# Side-chain swaps in a nanobody against a bacterial zinc finger protein

The target is a bacterial zinc finger Ogr/Delta-type domain-containing protein.

Target sequence: MLEEQTICSDDVTICPHCNQRMKKWRVPDFSTWSADYFYVCFNDSCPYFVKGWEHMEKTMQQHTSYRHHYDPSRGVCGPLPVYSKTALRGDIIEE

Starting nanobody, numbered sequentially along its chain: QVQLVESGGGLAKPGGSLRLSCVATGTVSNVLGMGWYRQAPGKDRELVAEISFSGRPIYADSVKGRFTISRDDAKNAVYLQMSDLKSEDTAVYYCNILLLLPSGLLPEFAHYWGQGTRVTVSS

Backbone model:
């Protein structure tokens, strides 16, 4: 099981763990989420992502981590699971 | 609940080509992506290529311009066309699939691996 939702930053588009601006990530049309996109922290040096590998190994015996995300439709922040540094990057929305 | 079956591995000479195939069967729905990883003896498993639900591919730097990933959504299949093979491409190649599970407030995913197909590149 992944962690519970986390506290959003004051500026919800900034990662509270590394203070870097997050990227928009396309939400799949087949999902039950109403948002068109999430904000996701894709900083590979983010402490949340970096520490997540050991945390998931110790608690869930999984070789995975997570990235901080914000769902603008629900106002929820929390972990978005990833199995690698490249996971989910294919659906980043570029400017 | 999901089975991944790889095929197309084998022996090739440097400069040669192989085409890997992977078909997902079972309860396959809400596919976020499929991809290929590889593991050489004494090394960690590494990304080769992956293709997202929107169809956009990502490649490891070591294979860019030589390998091409593609998918067939109707068959829940992913392919890896390998060209200009090098000895450093020798590895067991694993297919994977990422599914979006029914989720509440926070996203939940399921991630499956195949058993692997061996590729050997030697002169």

All structures and binding outcomes here are computed predictions, untested by experiment.

## Trial 1: p.Leu32Ile

Leu32, in the binder's CDR1 loop, rests against the target's Pro28 and Phe30. What happens when it becomes isoleucine?

Predicted binding is essentially unchanged, so the starting design remains the current lead. Ile32 keeps Phe30 but loses Pro28, suggesting that this hydrophobic contact tolerates some reshaping.

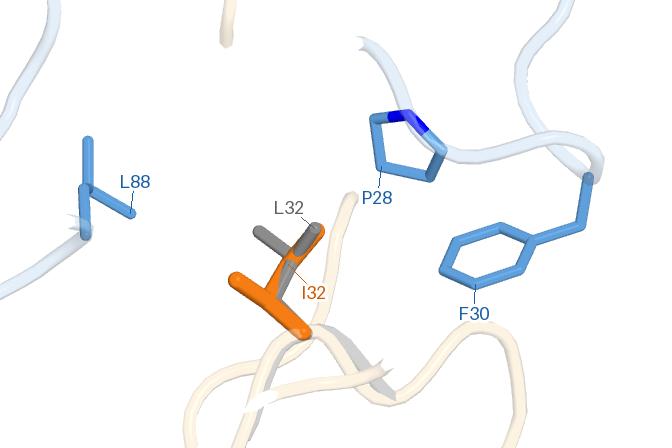
The p.Leu32Ile swap near target Pro28, Phe30 and Leu88, with the old side chain gray, the new one orange and target residues blue. Throughout, dashed lines are the polar contacts of just the one model drawn; the text goes by what most predictions agree on, which may be fewer bonds.

## Trial 2: p.Leu100Gly

In CDR3, the binder's Leu100 nestles against target Phe30, Ser31 and Trp33. How does glycine fare here?

The swap is predicted to be harmful and is dropped. Gly100 has no lasting contact with the target. Binder Pro102 now reaches target Thr32, and binder Ser103 and Phe109 engage Trp33, but these gains apparently cannot replace a leucine covering two aromatic rings.

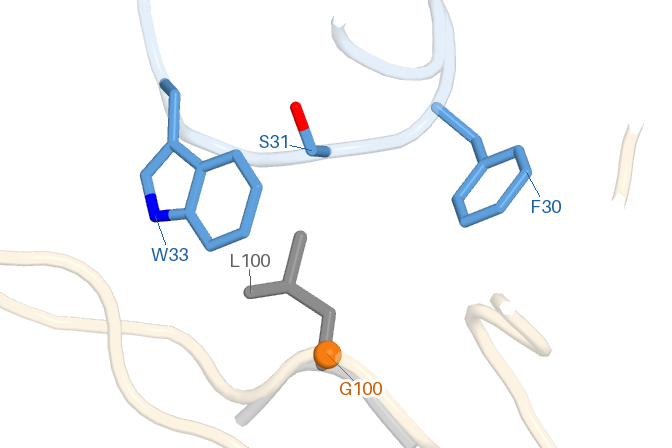
The p.Leu100Gly swap beside target Phe30, Ser31 and Trp33.

## Trial 3: p.Asn30Gly

The binder's Asn30, in CDR1, leans on the target's Phe30. What follows from removing its side chain?

The swap is predicted to be harmless, though it is not adopted. Gly30 only grazes the ring, while binder Leu105 gains target Gln5 and binder Leu106 loses target Pro79. The asparagine probably contributes little.

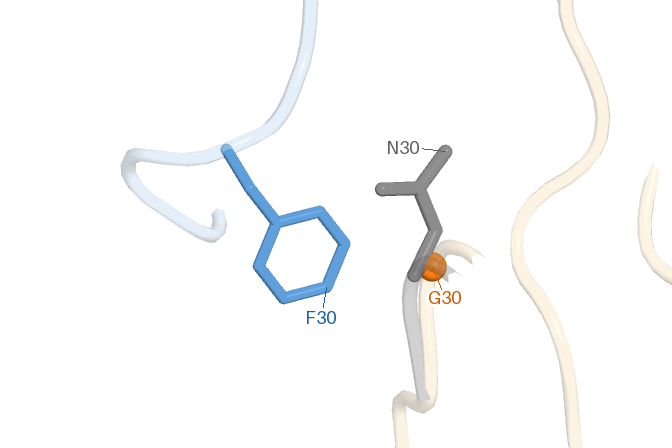
The p.Asn30Gly swap beside target Phe30.

## Trial 4: p.Leu106Arg

Leu106 in the binder's CDR3 lies against target Glu4, Gln5 and Pro79. How does a positively charged arginine compare?

Predicted affinity falls, and leucine stays. Arg106 merely brushes target Trp33 and Pro79, forming no salt bridge with the glutamate. Binder Gly104 also loses its backbone hydrogen bond to target Arg74, and binder Leu105 leaves target Val76. Leucine seems to hold this stretch of loop in place.

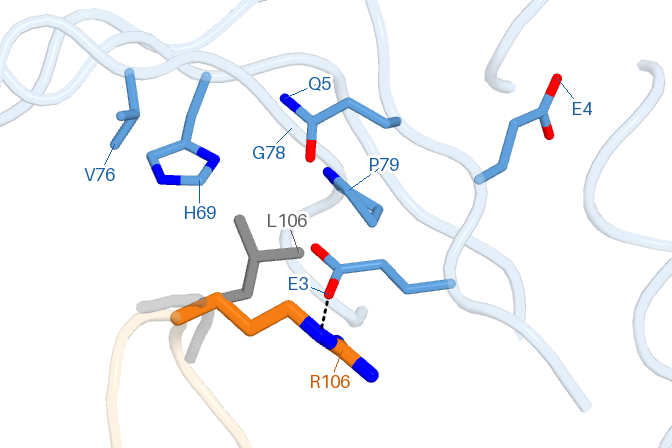
The p.Leu106Arg swap among target residues including Glu4, Gln5 and Pro79.

## Trial 5: p.Asn30Met

What if binder Asn30, which touches target Phe30, becomes a flexible, nonpolar methionine?

Predicted binding is about the same, and the current lead stands. Met30 also contacts the ring, and binder Leu105 picks up target Gln5. With asparagine, glycine and methionine performing alike, this position looks permissive.

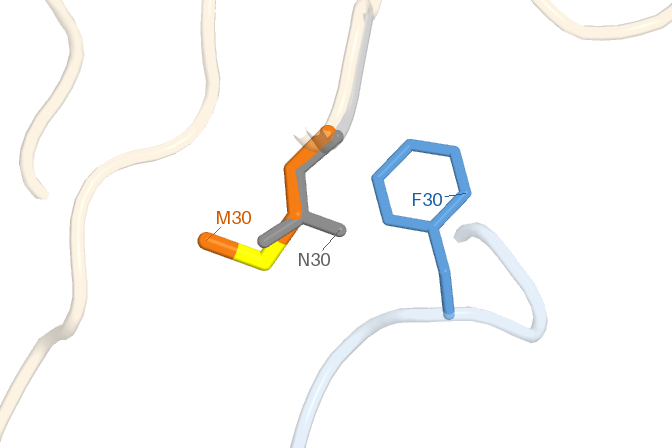
The p.Asn30Met swap beside target Phe30.

## Trial 6: p.Phe109Tyr

The binder's Phe109, in CDR3, sits against target Leu80, Pro81 and Leu88. What does adding a hydroxyl to its ring do?

This variant is expected to be a weaker binder and is set aside. Tyr109 retains only Pro81. In the binder's framework, Tyr37 loses target Tyr83 and Ser84, while Glu50 of CDR2 loses its hydrogen bond to Tyr83. Binder Leu105 does gain target Gln5 and Arg74. The polar hydroxyl probably suits the leucine-lined patch poorly.

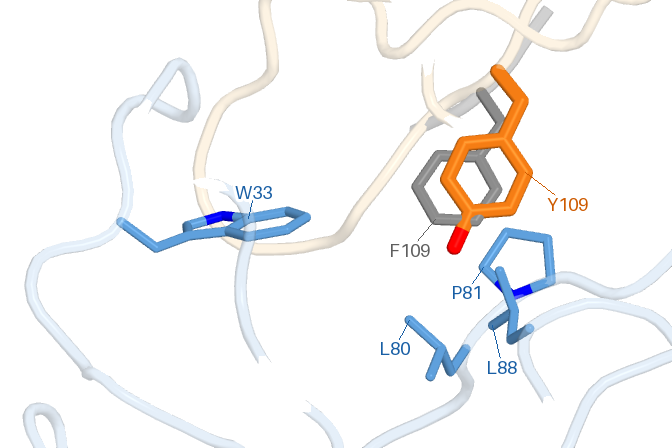
The p.Phe109Tyr swap near target Trp33, Leu80, Pro81 and Leu88.

## Trial 7: p.Phe109Ile

Isoleucine is nonpolar, like phenylalanine, but smaller and branched. How does it do in place of binder Phe109, facing target Leu80, Pro81 and Leu88?

The swap is computed to be unfavorable, so phenylalanine remains. Ile109 touches Pro81 but neither leucine. Hydrophobicity alone appears insufficient, and the ring's reach and flat shape probably matter too.

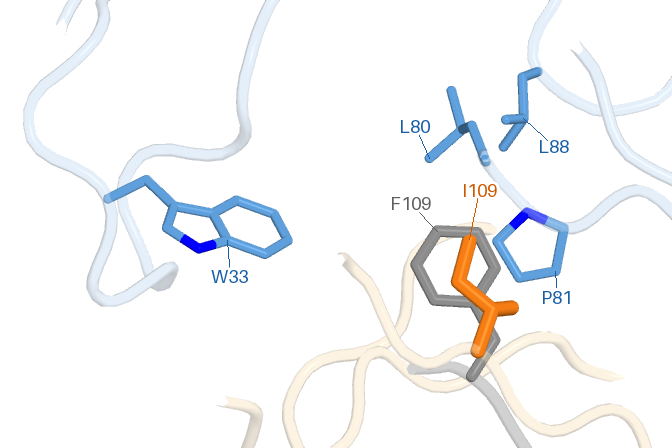
The p.Phe109Ile swap near target Trp33, Leu80, Pro81 and Leu88.

## Trial 8: p.Arg56His

Arg56, in the binder's CDR2, lies over target Gly90. What is the effect of a shorter, mostly neutral histidine?

Predicted binding is roughly unchanged, and the swap is not kept. His56 still covers Gly90, and binder Leu105 adds a contact with target Gln5. A full positive charge seems unnecessary at position 56.

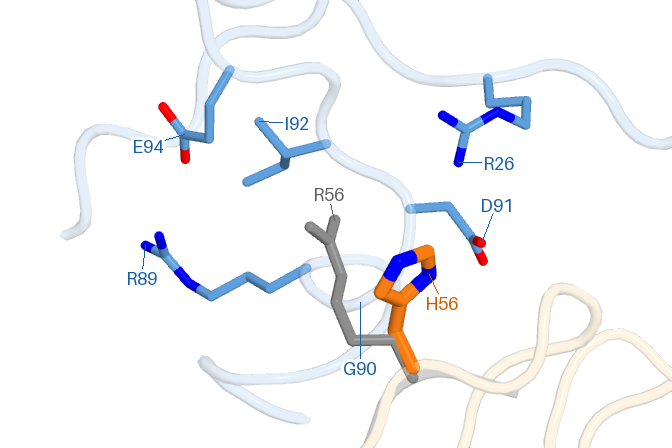
The p.Arg56His swap near target Arg89, Gly90 and Asp91.

## Trial 9: p.Ser54Thr

Binder Ser54, also in CDR2, hydrogen-bonds to target Asp91. How does threonine, with its extra methyl group, compare?

It is predicted to be harmless but brings no advantage, so serine stays. Thr54 makes the same bond, presumably because it still offers the carboxylate a hydroxyl.

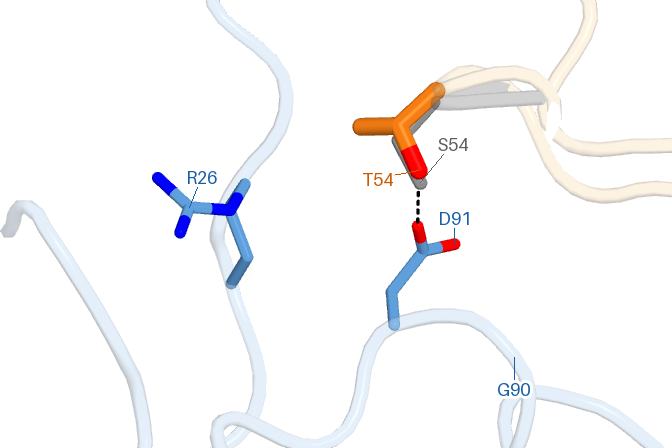
The p.Ser54Thr swap near target Arg26, Gly90 and Asp91.

## Trial 10: p.Ser52Gly

Ser52 in the binder's CDR2 touches target Gly90 and hydrogen-bonds to Asp91. What happens with glycine in its place?

Predicted affinity rises, and this design becomes the current lead. Gly52 hardly reaches Asp91, but binder Phe53 gains target Trp25 and Val27, and binder Tyr37 forms a hydrogen bond to target Thr86. Removing the side chain may let the loop settle closer, which could be worth more than the lost bond.

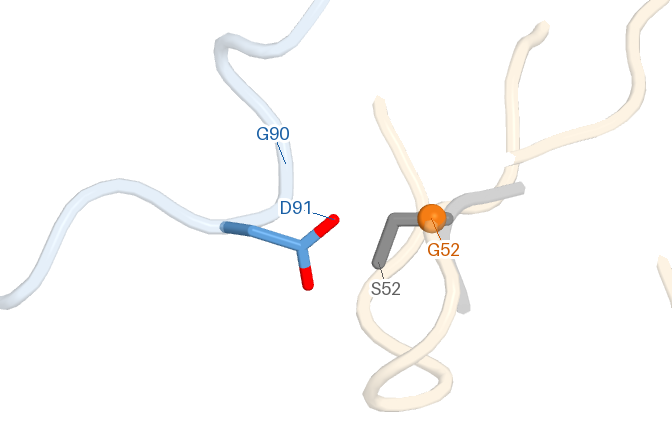
The p.Ser52Gly swap beside target Gly90 and Asp91.

## Trial 11: p.Ser103Thr

The binder's Ser103, in CDR3, only skims target Thr32 and Trp33. Which way does threonine take the design?

Predicted binding is reduced, and the swap is discarded. Thr103 skims the same residues, so the contacts do not explain the result.

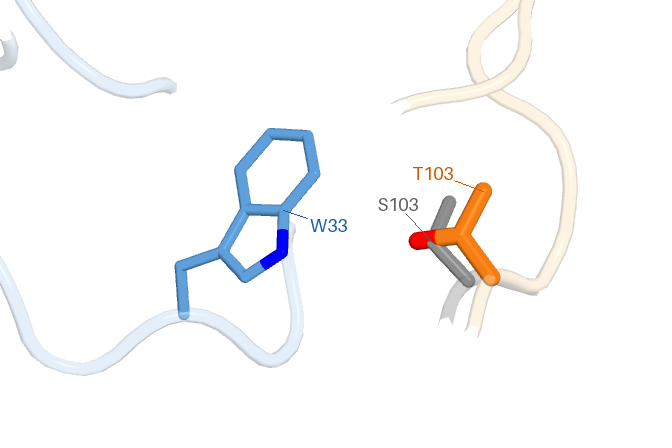
The p.Ser103Thr swap beside target Trp33.

## Trial 12: p.Ser54Thr

With Gly52 in place, binder Ser54 hydrogen-bonds to target Asp91 through both backbone and side chain. How does threonine fare in this setting?

Predicted binding is again about unchanged, leaving the current lead as it is. Thr54 preserves these bonds and also presses against Asp91. Either small hydroxyl-bearing residue appears to serve.

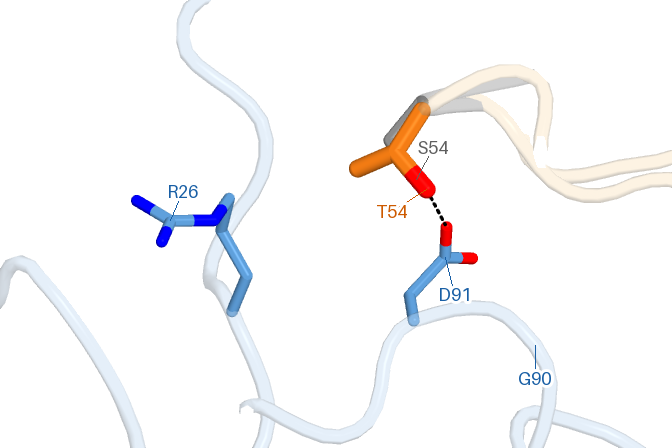
The p.Ser54Thr swap near target Arg26, Gly90 and Asp91.

## Trial 13: p.Leu100Arg

In the current lead's model, binder Leu100 contacts target Phe30 and Ser31. What does arginine do here?

The swap is predicted to be severely harmful and is rejected. No reliable bound arrangement emerges, so new contacts cannot be described. A long, charged side chain may be hard to accommodate where leucine fits against an aromatic surface.

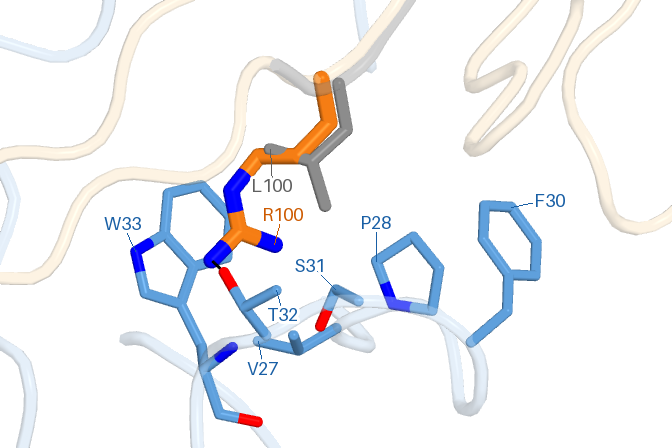
The p.Leu100Arg swap near target Pro28, Phe30, Ser31 and Trp33.

## Trial 14: p.Leu98Tyr

Leu98, early in the binder's CDR3, rests on target Tyr83. What comes of swapping it for tyrosine?

The result is expected to be a stronger binder and takes over as the current lead, carrying both Gly52 and Tyr98. Tyr98 keeps Tyr83, reaches target Leu88 and hydrogen-bonds to the target backbone at Pro81 and Val82. The ring probably extends the nonpolar contact while placing its hydroxyl beside available polar partners.

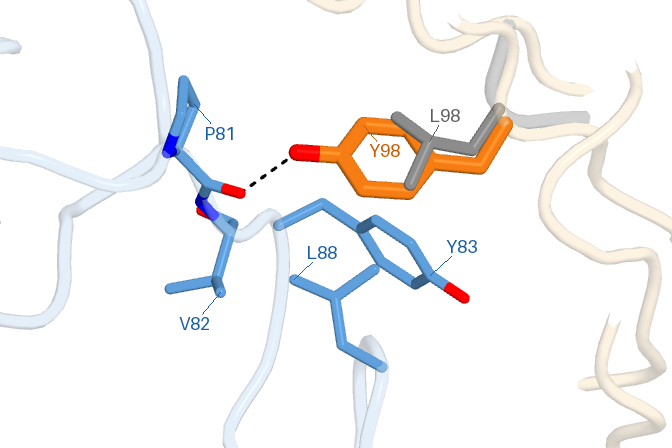
The p.Leu98Tyr swap among target Pro81, Val82, Tyr83 and Leu88.

## Trial 15: p.Phe109Tyr

Binder Phe109 still contacts target Leu80, Pro81 and Leu88, and now shares the last two with binder Tyr98. How does tyrosine at 109 fare in this design?

Predicted affinity falls sharply, and Phe109 is retained. Tyr109 again holds only Pro81. Binder Tyr98 loses its bond to target Val82 and binder Phe53 loses target Trp25, although binder Asn96 gains target Tyr83. The hydroxyl likely fits poorly here and may also disturb the neighboring tyrosine.

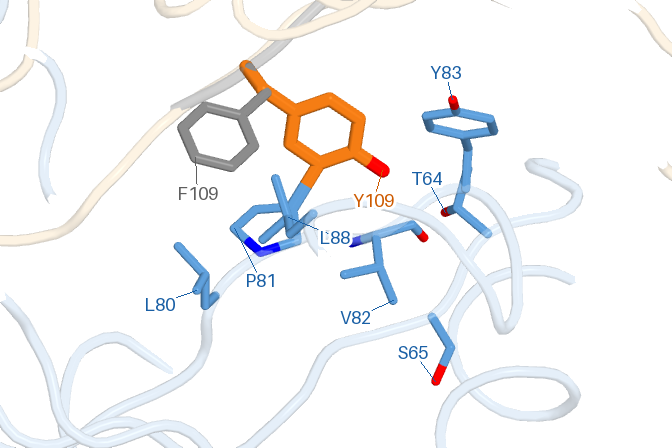
The p.Phe109Tyr swap near target Leu80, Pro81, Val82 and Leu88.

## Trial 16: p.Leu100Val

Binder Leu100 now spans target Phe30, Ser31 and Trp33. What changes with valine, one carbon shorter?

Predicted binding is reduced, so leucine is kept. Val100 touches both aromatics but misses Ser31. Binder Leu32 trades target Phe30 for Trp25, and binder Phe53 loses target Trp25 and Val27. Together with glycine and arginine, this suggests that the site needs leucine's length as well as its nonpolar character.

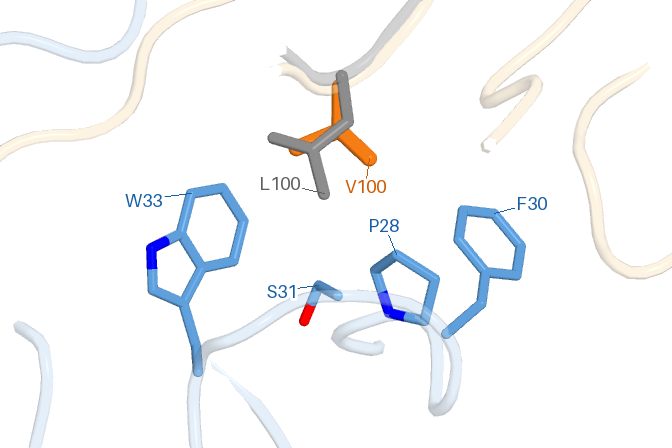
The p.Leu100Val swap near target Pro28, Phe30, Ser31 and Trp33.

## Trial 17: p.Arg56Lys

In the current lead, binder Arg56 covers target Gly90 and hydrogen-bonds to the backbone of Arg89 and Gly90. How does lysine compare?

The swap is predicted to be harmless, but arginine stays. Lys56 keeps the Gly90 contact without the hydrogen bonds, which therefore seem to add little, consistent with the earlier tolerance of histidine.

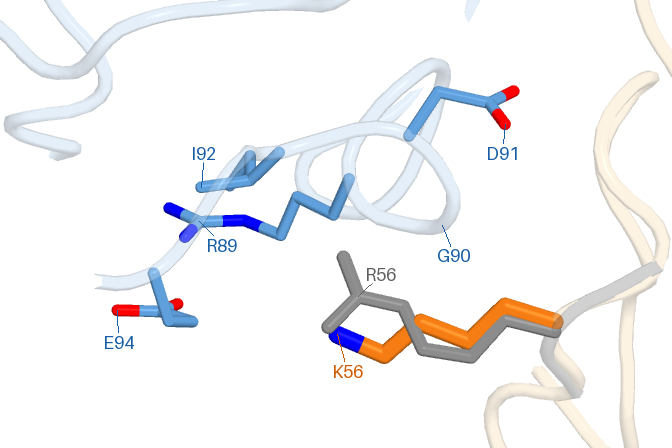
The p.Arg56Lys swap near target Arg89, Gly90 and Asp91.

## Trial 18: p.His111Phe

His111, late in the binder's CDR3, lies against target Tyr83. What is the effect of phenylalanine's larger, nonpolar ring?

The swap is computed to be unfavorable and is not adopted. Phe111 touches target Thr64, Pro81 and Val82 as well as Tyr83, yet binder Tyr98 loses its hydrogen bond to Val82. The wider contact may come at the price of crowding that tyrosine.

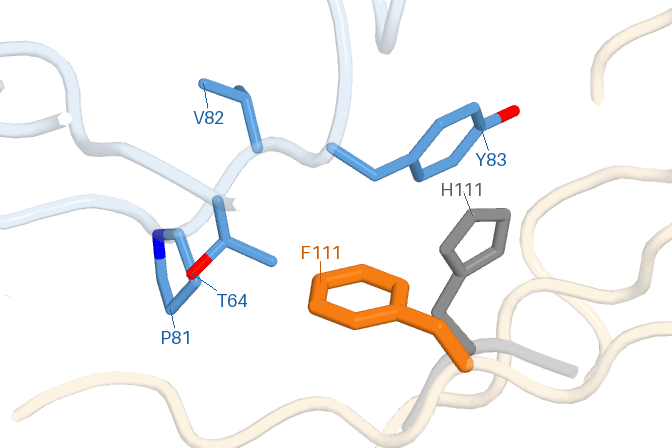
The p.His111Phe swap among target Thr64, Pro81, Val82 and Tyr83.

## The resulting design

The best design overall combines p.Ser52Gly and p.Leu98Tyr. It is expected to be a stronger binder than the starting nanobody, and its interface is modelled with confidence.

Final sequence: QVQLVESGGGLAKPGGSLRLSCVATGTVSNVLGMGWYRQAPGKDRELVAEIGFSGRPIYADSVKGRFTISRDDAKNAVYLQMSDLKSEDTAVYYCNIYLLLPSGLLPEFAHYWGQGTRVTVSS

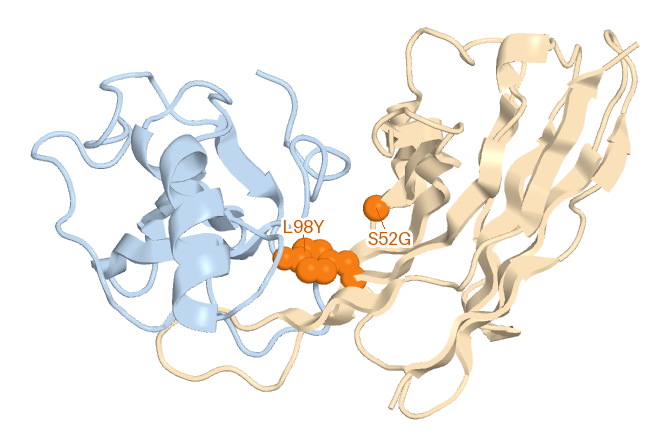
The whole final complex, with the target pale blue, the binder pale orange and side chains that differ from the start as orange spheres.

## What this target wants from a binder

The predictions favor closely fitted nonpolar side chains in CDR3: Leu100 against target Phe30, Ser31 and Trp33, Phe109 against target Leu80, Pro81 and Leu88, and Leu106 beside target Glu4 and Pro79. Tyrosine suits binder position 98, where its hydroxyl can reach the target backbone.

In CDR2, they favor glycine at 52, with Phe53 lying along target Trp25 to Pro28, and either serine or threonine at 54 to bond with target Asp91. Binder Tyr37 and Glu50 supply hydrogen bonds around target Tyr83 to Thr86, although neither was varied. Binder positions 30, 32 and 56 tolerate the alternatives tried.

The predictions argue against arginine at binder positions 100 and 106, smaller residues at 100, tyrosine or isoleucine at 109, threonine at 103 and phenylalanine at 111. Added contacts need not improve predicted binding, especially when they cost a neighboring residue its own.